Design review of a nanobody against bovine mS25

The target is small ribosomal subunit protein mS25 from Bos taurus.

Target sequence: MPMKGRFPIRRTLQYLSQGDVVFKDSVKVMTVNYNTHGELGEGARKFVFFNIPQIQYKNPWVQIMLFKNMTPTPFLRFYLDSGEQVLVDVETKSNKEIMEHVKKILGKNEETLRRERQEREQLSHPAHFGPRKYCLRECICEVEGQVPCPAVVPLPRELTGKFQAALRAGAQD

Starting nanobody, numbered sequentially along the chain: QLQLVESGGGLVQAGGSMRLSCAASRNVRLPRMGWHRQAPGKQRELVAKIFYESIYYADSVKGRFTISRDNTKNTVYLQMNSLKVEDTAVYYCAALEFERATFYWGQGTQVTVSS

Predicted complex (target, then binder):
Amino acid sequence: MPMKGRFPIRRTLQYLSQGDVVFKDSVKVMTVNYNTHGELGEGARKFVFFNIPQIQYKNPWVQIMLFKNMTPTPFLRFYLDSGEQVLVDVETKSNKEIMEHVKKILGKNEETLRRERQEREQLSHPAHFGPRKYCLRECICEVEGQVPCPAVVPLPRELTGKFQAALRAGAQD
Amino acid sequence: QLQLVESGGGLVQAGGSMRLSCAASRNVRLPRMGWHRQAPGKQRELVAKIFYESIYYADSVKGRFTISRDNTKNTVYLQMNSLKVEDTAVYYCAALEFERATFYWGQGTQVTVSS
Repeated sequence: MPMKGRFPIRRTLQYLSQGDVVFKDSVKVMTVNYNTHGELGEGARKFVFFNIPQIQYKNPWVQIMLFKNMTPTPFLRFYLDSGEQVLVDVETKSNKEIMEHVKKILGKNEETLRRERQEREQLSHPAHFGPRKYCLRECICEVEGQVPCPAVVPLPRELTGKFQAALRAGAQD
Repeated sequence: QLQLVESGGGLVQAGGSMRLSCAASRNVRLPRMGWHRQAPGKQRELVAKIFYESIYYADSVKGRFTISRDNTKNTVYLQMNSLKVEDTAVYYCAALEFERATFYWGQGTQVTVSS
């Protein structure tokens, strides 16, 4: 019996698309050093587990490499197309703080992101005759670029159908 | 191969002071230098670090220990004041090399605080 994955693909795609970090075009490689142990590195572990899949989905042309238990402290390194490297300390930061910092230093600004989102929406209109953007694949691992396979990306509890059904039942009352 | 050489350890009475230093054997970029310690039967823990211009202290040593560095000598110092018996441990210097993103450890220096 074939198994399509551990989580609903539609909800996983919704989760992945919620990421708001879109790197500037100059960013080519991102590396993450993190550990499975240590109290001060908990934010980096959560960043890898929850946020790296969203970042990879939004930035398919950026190569993301993970180095587990290779160094005593966690950090990020970015390689830019200029040859410049950016080294970021993430020890003692929460995963949210890491996301905010990365977005601030290497992310596209809100106006650029809004403009690009509007362009994608226009290209996705059913009457648009250009390249088709509204026909989604069942398995995003076949999409050009590097994206996480939906079968291995855990869906946060808040986005599960079970949790959502409970919320709808409560709201109707 | 980069070597880190610690000095300054030894025996001191509780309430006393001690200064550790750690020098790198080569002149390379070390954006992060710091001190870890390992007490008998315990895991190695971060005591203090300097990452570029940011400084961190563990809660157990905040206010008593001061970390500083001399970038011209690739040397980091740990000034330990108001020492407690609980501070007894082997203290290790650690540094991150920029070019290879590799961590290096010193051999460790024993600090013993007697009551």

All structures and outcomes here are computed predictions, not measurements.

1. Arg32Tyr leaves the binder's predicted hold on the target slightly tighter than at the start. In CDR1, Arg32 only grazes target Thr73 and Glu91, whereas the tyrosine rests against Thr73. That added packing may outweigh the contact lost between binder Ala101 and target Phe75. This candidate becomes the running best.

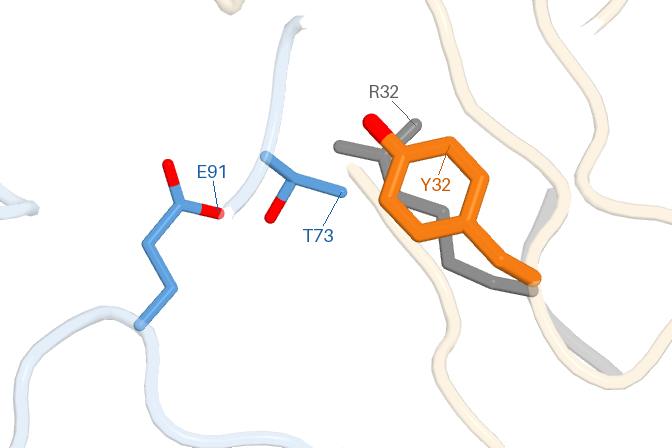
Arg32Tyr is shown with the old side chain in gray, the new one in orange, and target Thr73 and Glu91 in blue. In every panel, a dashed line is a polar contact in that particular model; the text follows the consensus of the predictions, so the two can differ.

2. With Ser54Asp + Glu99Asp, the binder is expected to bind about as before. CDR2 position 54 makes no lasting contact in either form, and either acid at CDR3 position 99 merely brushes target Arg77 and Gln85. Binder Tyr52 and Phe98 come away from target Leu87 at no evident cost. Neither edit is kept.

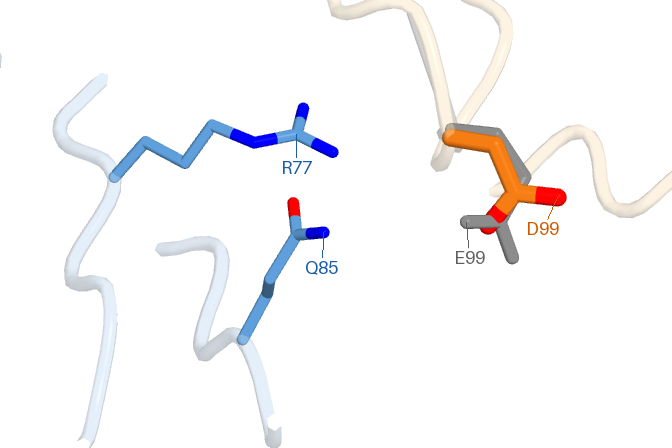
Glu99Asp is shown with target Arg77 and Gln85.

3. The Phe51Lys + Tyr56Gln candidate is predicted to bind far less tightly than the running best. In CDR2, Phe51 lies against target Phe75, Leu87 and Asp89, and binder Tyr56 against target Leu40 and Thr92. With both rings replaced, the binder cannot be placed reliably. Flexible polar side chains probably cover this partly hydrophobic surface poorly, and the pair is dropped.

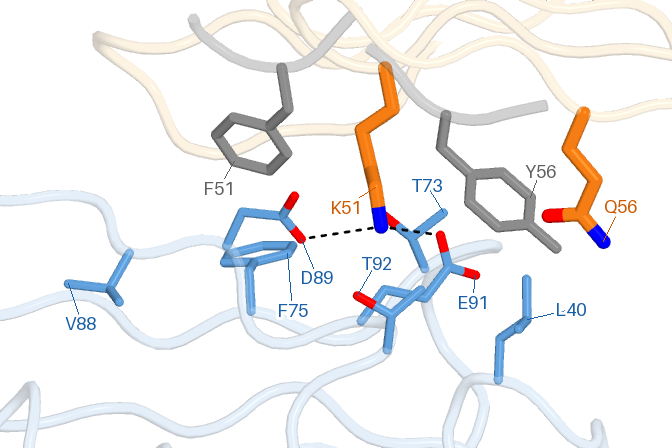
Phe51Lys + Tyr56Gln is shown with target residues including Leu40, Phe75, Asp89 and Thr92.

4. Versus the running best, Ser54Asp + Glu99Asp + Arg100Leu is modelled as probably the weaker binder. Positions 54 and 100 have no steady target partner before or after, and Asp99 only skims target Arg77. The sole difference from candidate 2 is Arg100Leu in CDR3, which points tentatively to that edit, though the contacts offer no explanation. Nothing is carried forward.

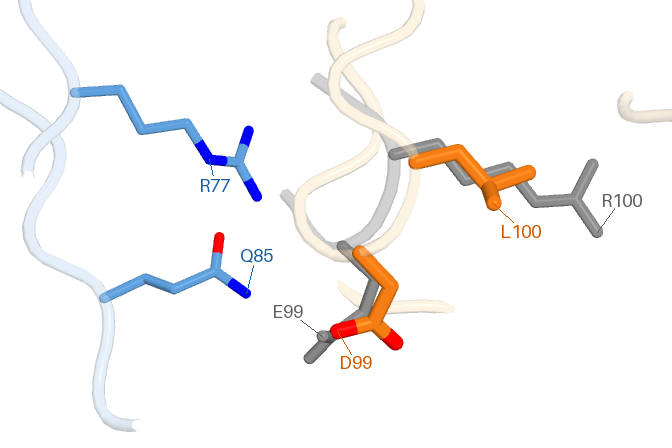
Glu99Asp + Arg100Leu is shown with target Arg77 and Gln85.

5. Adding Lys49Tyr + Phe98Trp + Glu99Leu should make binding far weaker. CDR2 Lys49 forms salt bridges with target Asp89 and Glu91, which a neutral tyrosine cannot replace. CDR3 Phe98 makes a backbone hydrogen bond to target Arg77 and leans on Gln85 and Leu87, while binder Glu99 hardly engages. The candidate has no dependable pose and is discarded, with lost charge and added bulk both plausible causes.

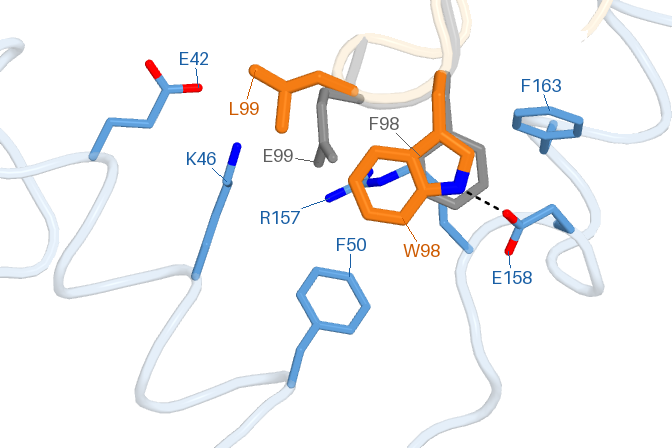
Phe98Trp + Glu99Leu is shown with target residues including Lys46, Phe50 and Phe163, the old binder overlaid on the new pose.

6. Glu99Thr + Ala101Tyr + Phe103Met gives a binder computed to be far looser than the running best. Before these CDR3 edits, Glu99 is marginal, Ala101 touches target Arg77, and Phe103 covers target Thr71, Pro72 and Thr73. Afterwards no convincing arrangement emerges. Crowding at 101 or loss of the ring at 103 could be responsible, and all three edits are set aside.

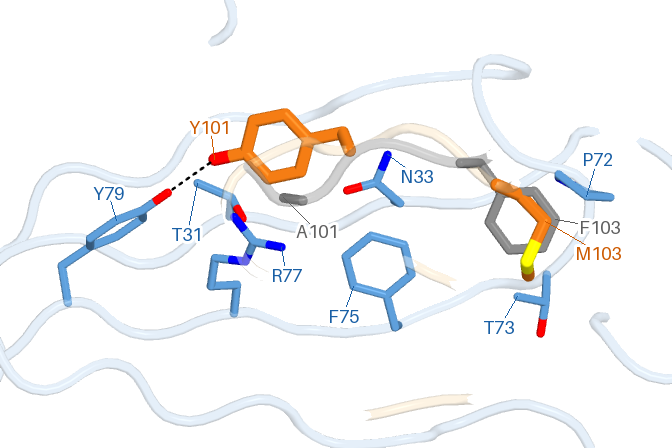
Ala101Tyr + Phe103Met is shown with target residues including Pro72, Thr73, Phe75 and Arg77.

7. Glu99Asp alone leaves the predicted hold about as it is. The shorter residue gains a backbone hydrogen bond to target Arg77, while binder Tyr32 loses its packing against target Thr73. The two changes may offset each other, and Glu99 stays.

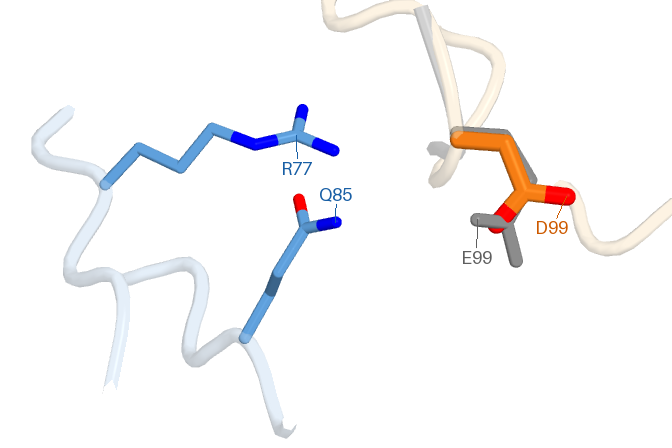
Glu99Asp is drawn beside target Arg77 and Gln85.

8. Once Pro31Ala + Tyr32Arg + Phe103Tyr is in place, the binder is predicted to bind more tightly. The pose shifts, and the restored Arg32 now forms salt bridges with target Asp89 and Glu91. Binder Lys49 trades its salt bridge to Glu91 for a hydrogen bond to that residue's backbone, and gains a hydrogen bond and packing with target Thr92. Some packing is lost: binder positions 31 and 52 leave target Leu87, position 103 leaves target Thr71, and binder Leu96 leaves target Phe75. The starting design has Arg32 without these bridges, so removing the rigid neighbouring proline may help it reach the acids, although this candidate does not isolate that effect. All three edits enter the running best.

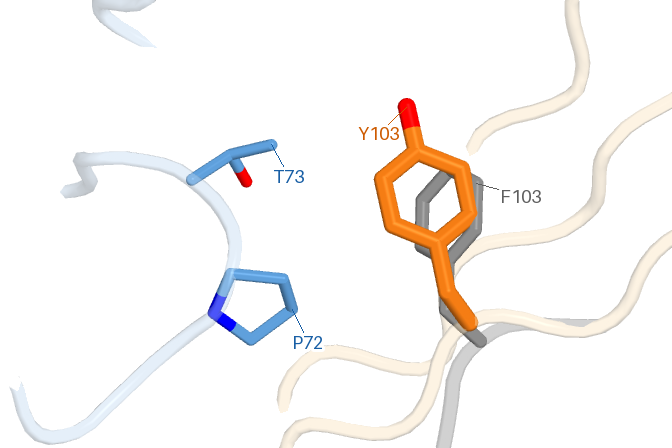
Phe103Tyr is shown with target Pro72 and Thr73, the old binder overlaid on the new pose.

9. The Arg32Ser + Phe51Arg + Tyr56Asn candidate is expected to bind far less tightly than the running best. It removes the arginine bridging target Asp89 and Glu91, along with the rings resting on target Asp89 and Thr92. No trustworthy pose results, so a new positive charge at 51 apparently cannot make up for the combined losses. The edits are dropped.

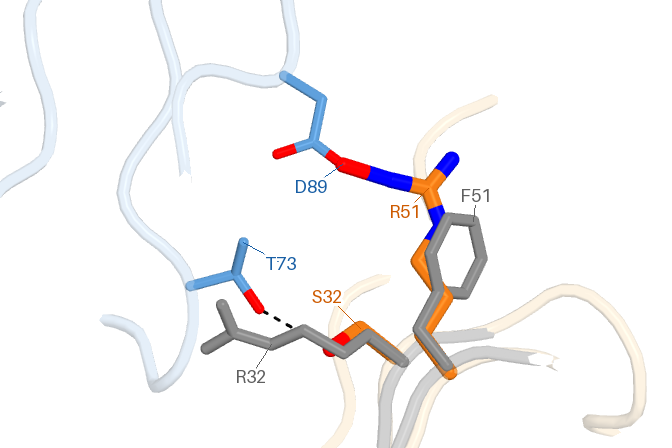
Arg32Ser + Phe51Arg is shown with target Thr73 and Asp89, the old binder overlaid on the new pose.

10. Versus the running best, Ala101Gln is modelled as an about equally good binder. Alanine touches target Thr71, and the longer glutamine also reaches Pro72 and Phe75. However, binder Tyr103 loses target Pro72 and framework Leu46 loses target Leu40, so packing seems simply to be redistributed. Ala101 stays.

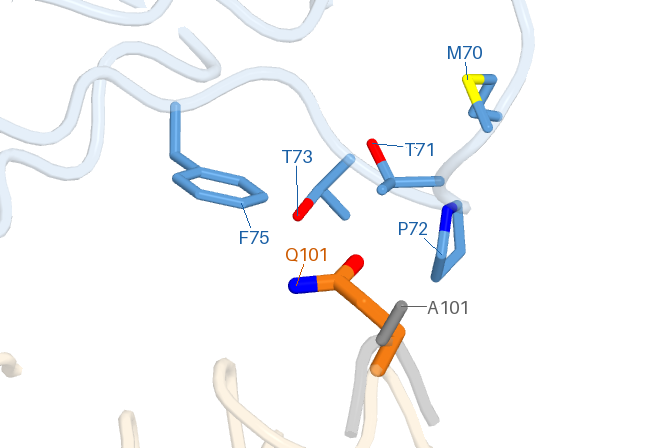
Ala101Gln is shown with target Met70, Thr71, Pro72, Thr73 and Phe75.

11. Adding Arg29Asn + Arg32Tyr + Tyr103Phe should weaken binding. CDR1 position 29 has no steady contact either way. Tyr32 settles on target Thr73 in place of the bridges to Asp89 and Glu91, and binder Phe103 picks up target Thr71. The pose shifts and earlier contacts return, with binder Lys49 leaving target Thr92 to bridge Glu91 again. Losing the arginine's charge pairing is the likeliest cause, and the running best stands.

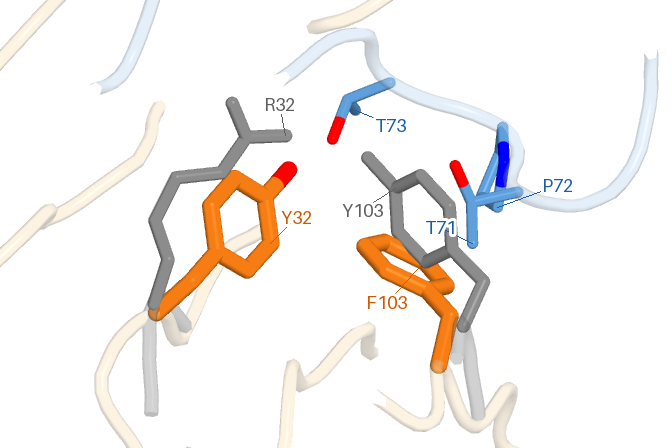
Arg32Tyr + Tyr103Phe is shown with target Thr71, Pro72 and Thr73, the old binder overlaid on the new pose.

12. Ile55Thr + Glu99Asp gives predicted binding on par with the running best. CDR2 position 55 has no stable partner in either form. In the current pose Glu99 forms a salt bridge with target Arg77, and aspartate preserves it, suggesting that either acid serves. Binder Leu96 gains target Pro72, while binder Lys49 and Phe51 lose target Thr92 and Asp89, respectively. Neither edit is kept.

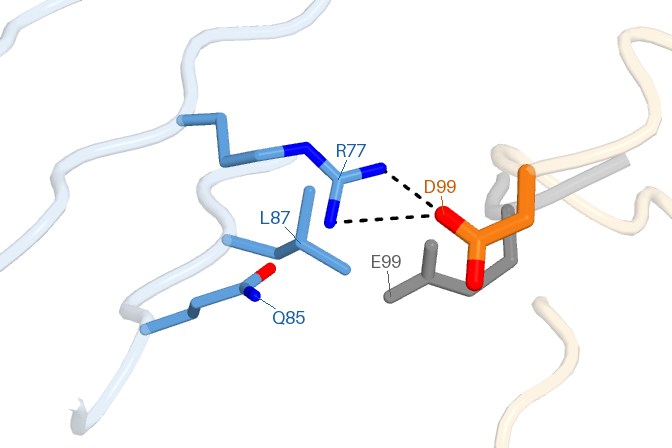
Glu99Asp is shown with target Arg77, Gln85 and Leu87.

13. Tyr56Leu leaves the modelled hold far looser. Tyrosine lies against target Thr92, and with leucine the binder finds no reliable placement. This single edit suggests that hydrophobicity is not enough here: the flat ring, its reach or its hydroxyl may be needed, though so modest a contact does not fully explain the size of the loss. Tyr56 stays.

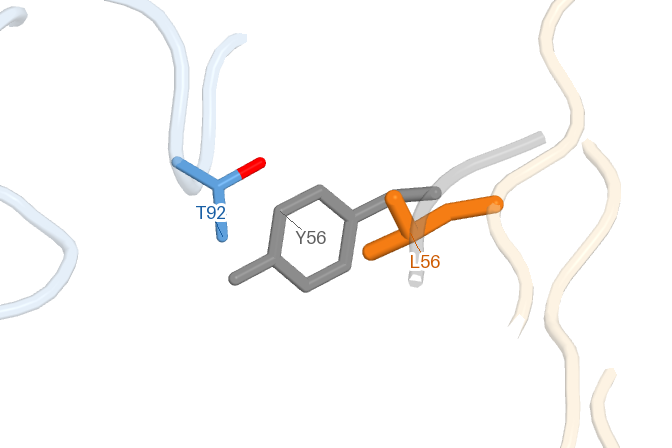
Tyr56Leu is shown with target Thr92.

14. With Arg29Asn + Tyr103Phe, the binder is predicted to bind slightly more tightly. Position 29 still makes no steady contact, and either ring at 103 sits on target Pro72 and Thr73, so the contacts do not explain the gain. This candidate differs from candidate 11 only in retaining Arg32, which ties that earlier loss to Arg32Tyr. Both edits join the running best.

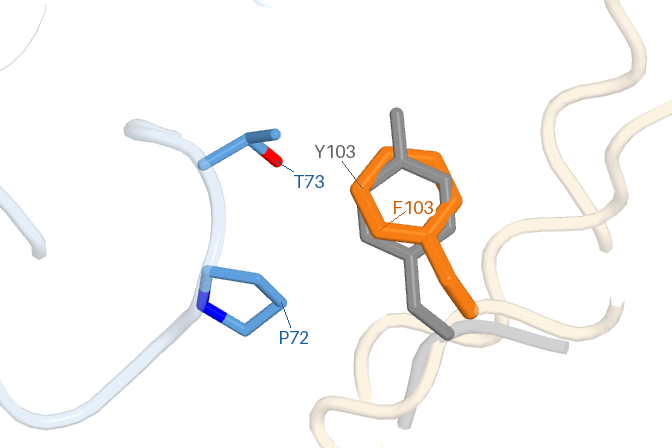
Tyr103Phe is shown with target Pro72 and Thr73.

15. The Lys49Arg + Tyr56Arg candidate is computed to bind far less tightly than the running best. Lys49 bridges target Asp89 and hydrogen bonds to the Glu91 backbone and Thr92, where binder Tyr56 also packs. With two arginines the pose becomes uncertain. The broader charged group may fit poorly at 49, but losing Tyr56 could suffice, as in candidate 13. Both edits are rejected.

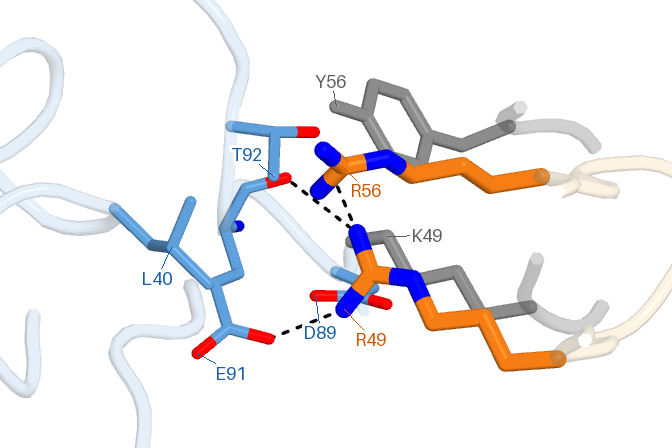
Lys49Arg + Tyr56Arg is shown with target Leu40, Asp89, Glu91 and Thr92.

16. Versus the running best, Phe51Lys + Ser54Glu + Leu96Tyr is expected to be much the weaker binder. Phe51 covers target Leu87 and Asp89, binder Ser54 grazes target Lys93, and CDR3 Leu96 meets target Thr73. The edited binder has no credible pose and is not kept. Phe51Lys also appears in candidate 3, which casts suspicion on it, but extra bulk at 96 may matter too.

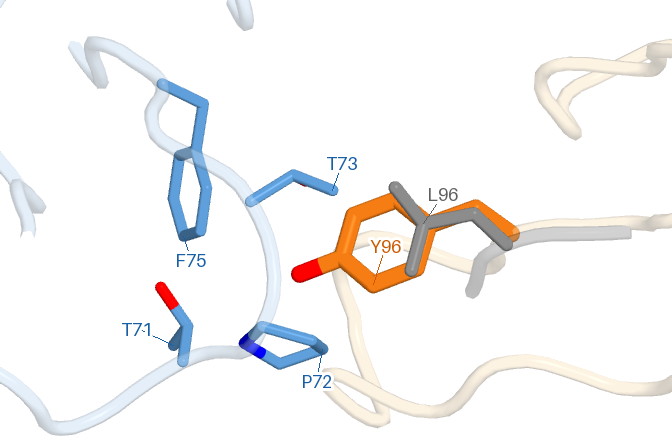
Leu96Tyr is shown with target Thr71, Pro72, Thr73 and Phe75.

17. Adding Phe51Tyr + Tyr56Gln + Glu99Tyr should make binding far weaker. The edits add a hydroxyl to the ring lying on target Leu87 and Asp89, remove the ring on target Thr92, and take away the acid paired with target Arg77. No well-defined complex is predicted. Losing Tyr56 may again be enough, so little can be concluded about the other edits. None is retained.

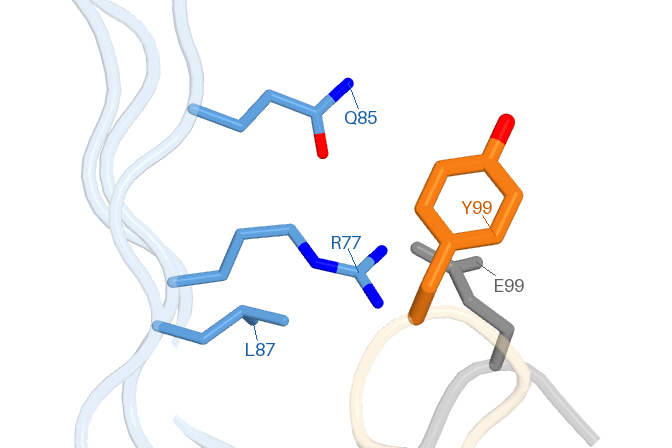
Glu99Tyr is shown with target Arg77, Gln85 and Leu87.

18. Arg32Tyr + Ala101Asp gives a binder predicted to be far looser than the running best. Position 101 exchanges its contact with target Thr71 for a hydrogen bond to Asn33, packing on Phe75 and a salt bridge with Arg77. Yet the pose shifts, binder Tyr32 rests on target Thr73 with no bridges to the acids, and binder Lys49 loses its hydrogen bonds to target Glu91 and Thr92. The new contacts apparently cannot replace that network, and the edits are dropped.

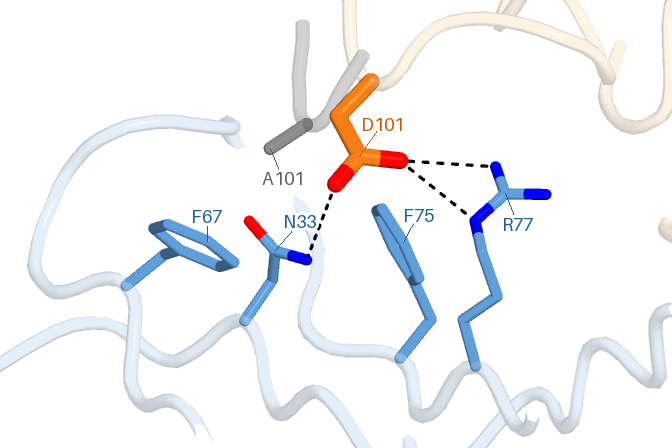
Ala101Asp is shown with target Asn33, Phe67, Phe75 and Arg77, the old binder overlaid on the new pose.

The best design overall is candidate 14: QLQLVESGGGLVQAGGSMRLSCAASRNVNLARMGWHRQAPGKQRELVAKIFYESIYYADSVKGRFTISRDNTKNTVYLQMNSLKVEDTAVYYCAALEFERATFYWGQGTQVTVSS

It is predicted to bind far better than the starting nanobody, with moderate confidence in the modelled interface. Its net change is only Arg29Asn + Pro31Ala. Neither new residue steadily touches the target, so the benefit is probably indirect, through a CDR1 arrangement that lets Arg32 engage.

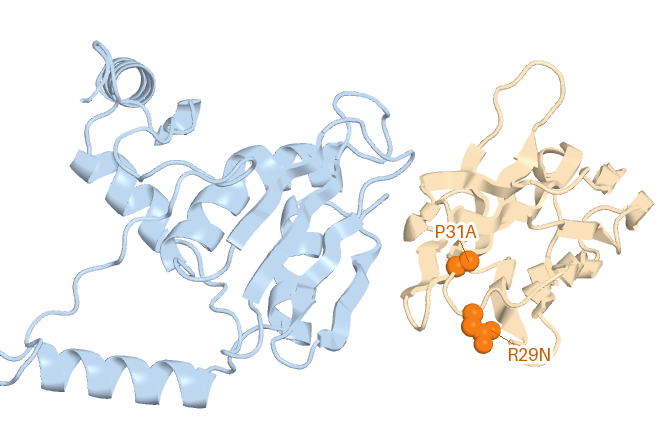
The final complex is shown with the target in pale blue, the binder in pale orange, and side chains that differ from the start as orange spheres.

The predictions favor a binder that meets target Asp89 and Glu91 with positive charge: Arg32 bridging both, and Lys49 bridging Asp89 while hydrogen bonding to the target's Glu91 backbone and Thr92. The preference at binder position 32 seems to depend on context, since tyrosine is slightly ahead beside Pro31 and arginine is plainly ahead beside Ala31.

Around those charges, the predictions favor aromatic packing: Tyr56 on target Thr92, Phe51 on target Leu87 and Asp89, Phe98 on target Phe75 and Asp89, and phenylalanine or tyrosine at 103 on target Pro72 and Thr73. Of these, only Tyr56 is tested alone. Either acid at binder position 99 pairs with target Arg77, while binder Leu46, Leu96 and Ala101 add nonpolar contact with target Leu40, Thr73 and Thr71, respectively. Glutamine is also tolerated at 101.

The predictions argue against replacing Tyr56, giving up Arg32 once it reaches the acids, and combining edits that disturb Lys49 or Phe51. Extra contacts at position 101 bring no predicted gain in candidates that lose contacts elsewhere.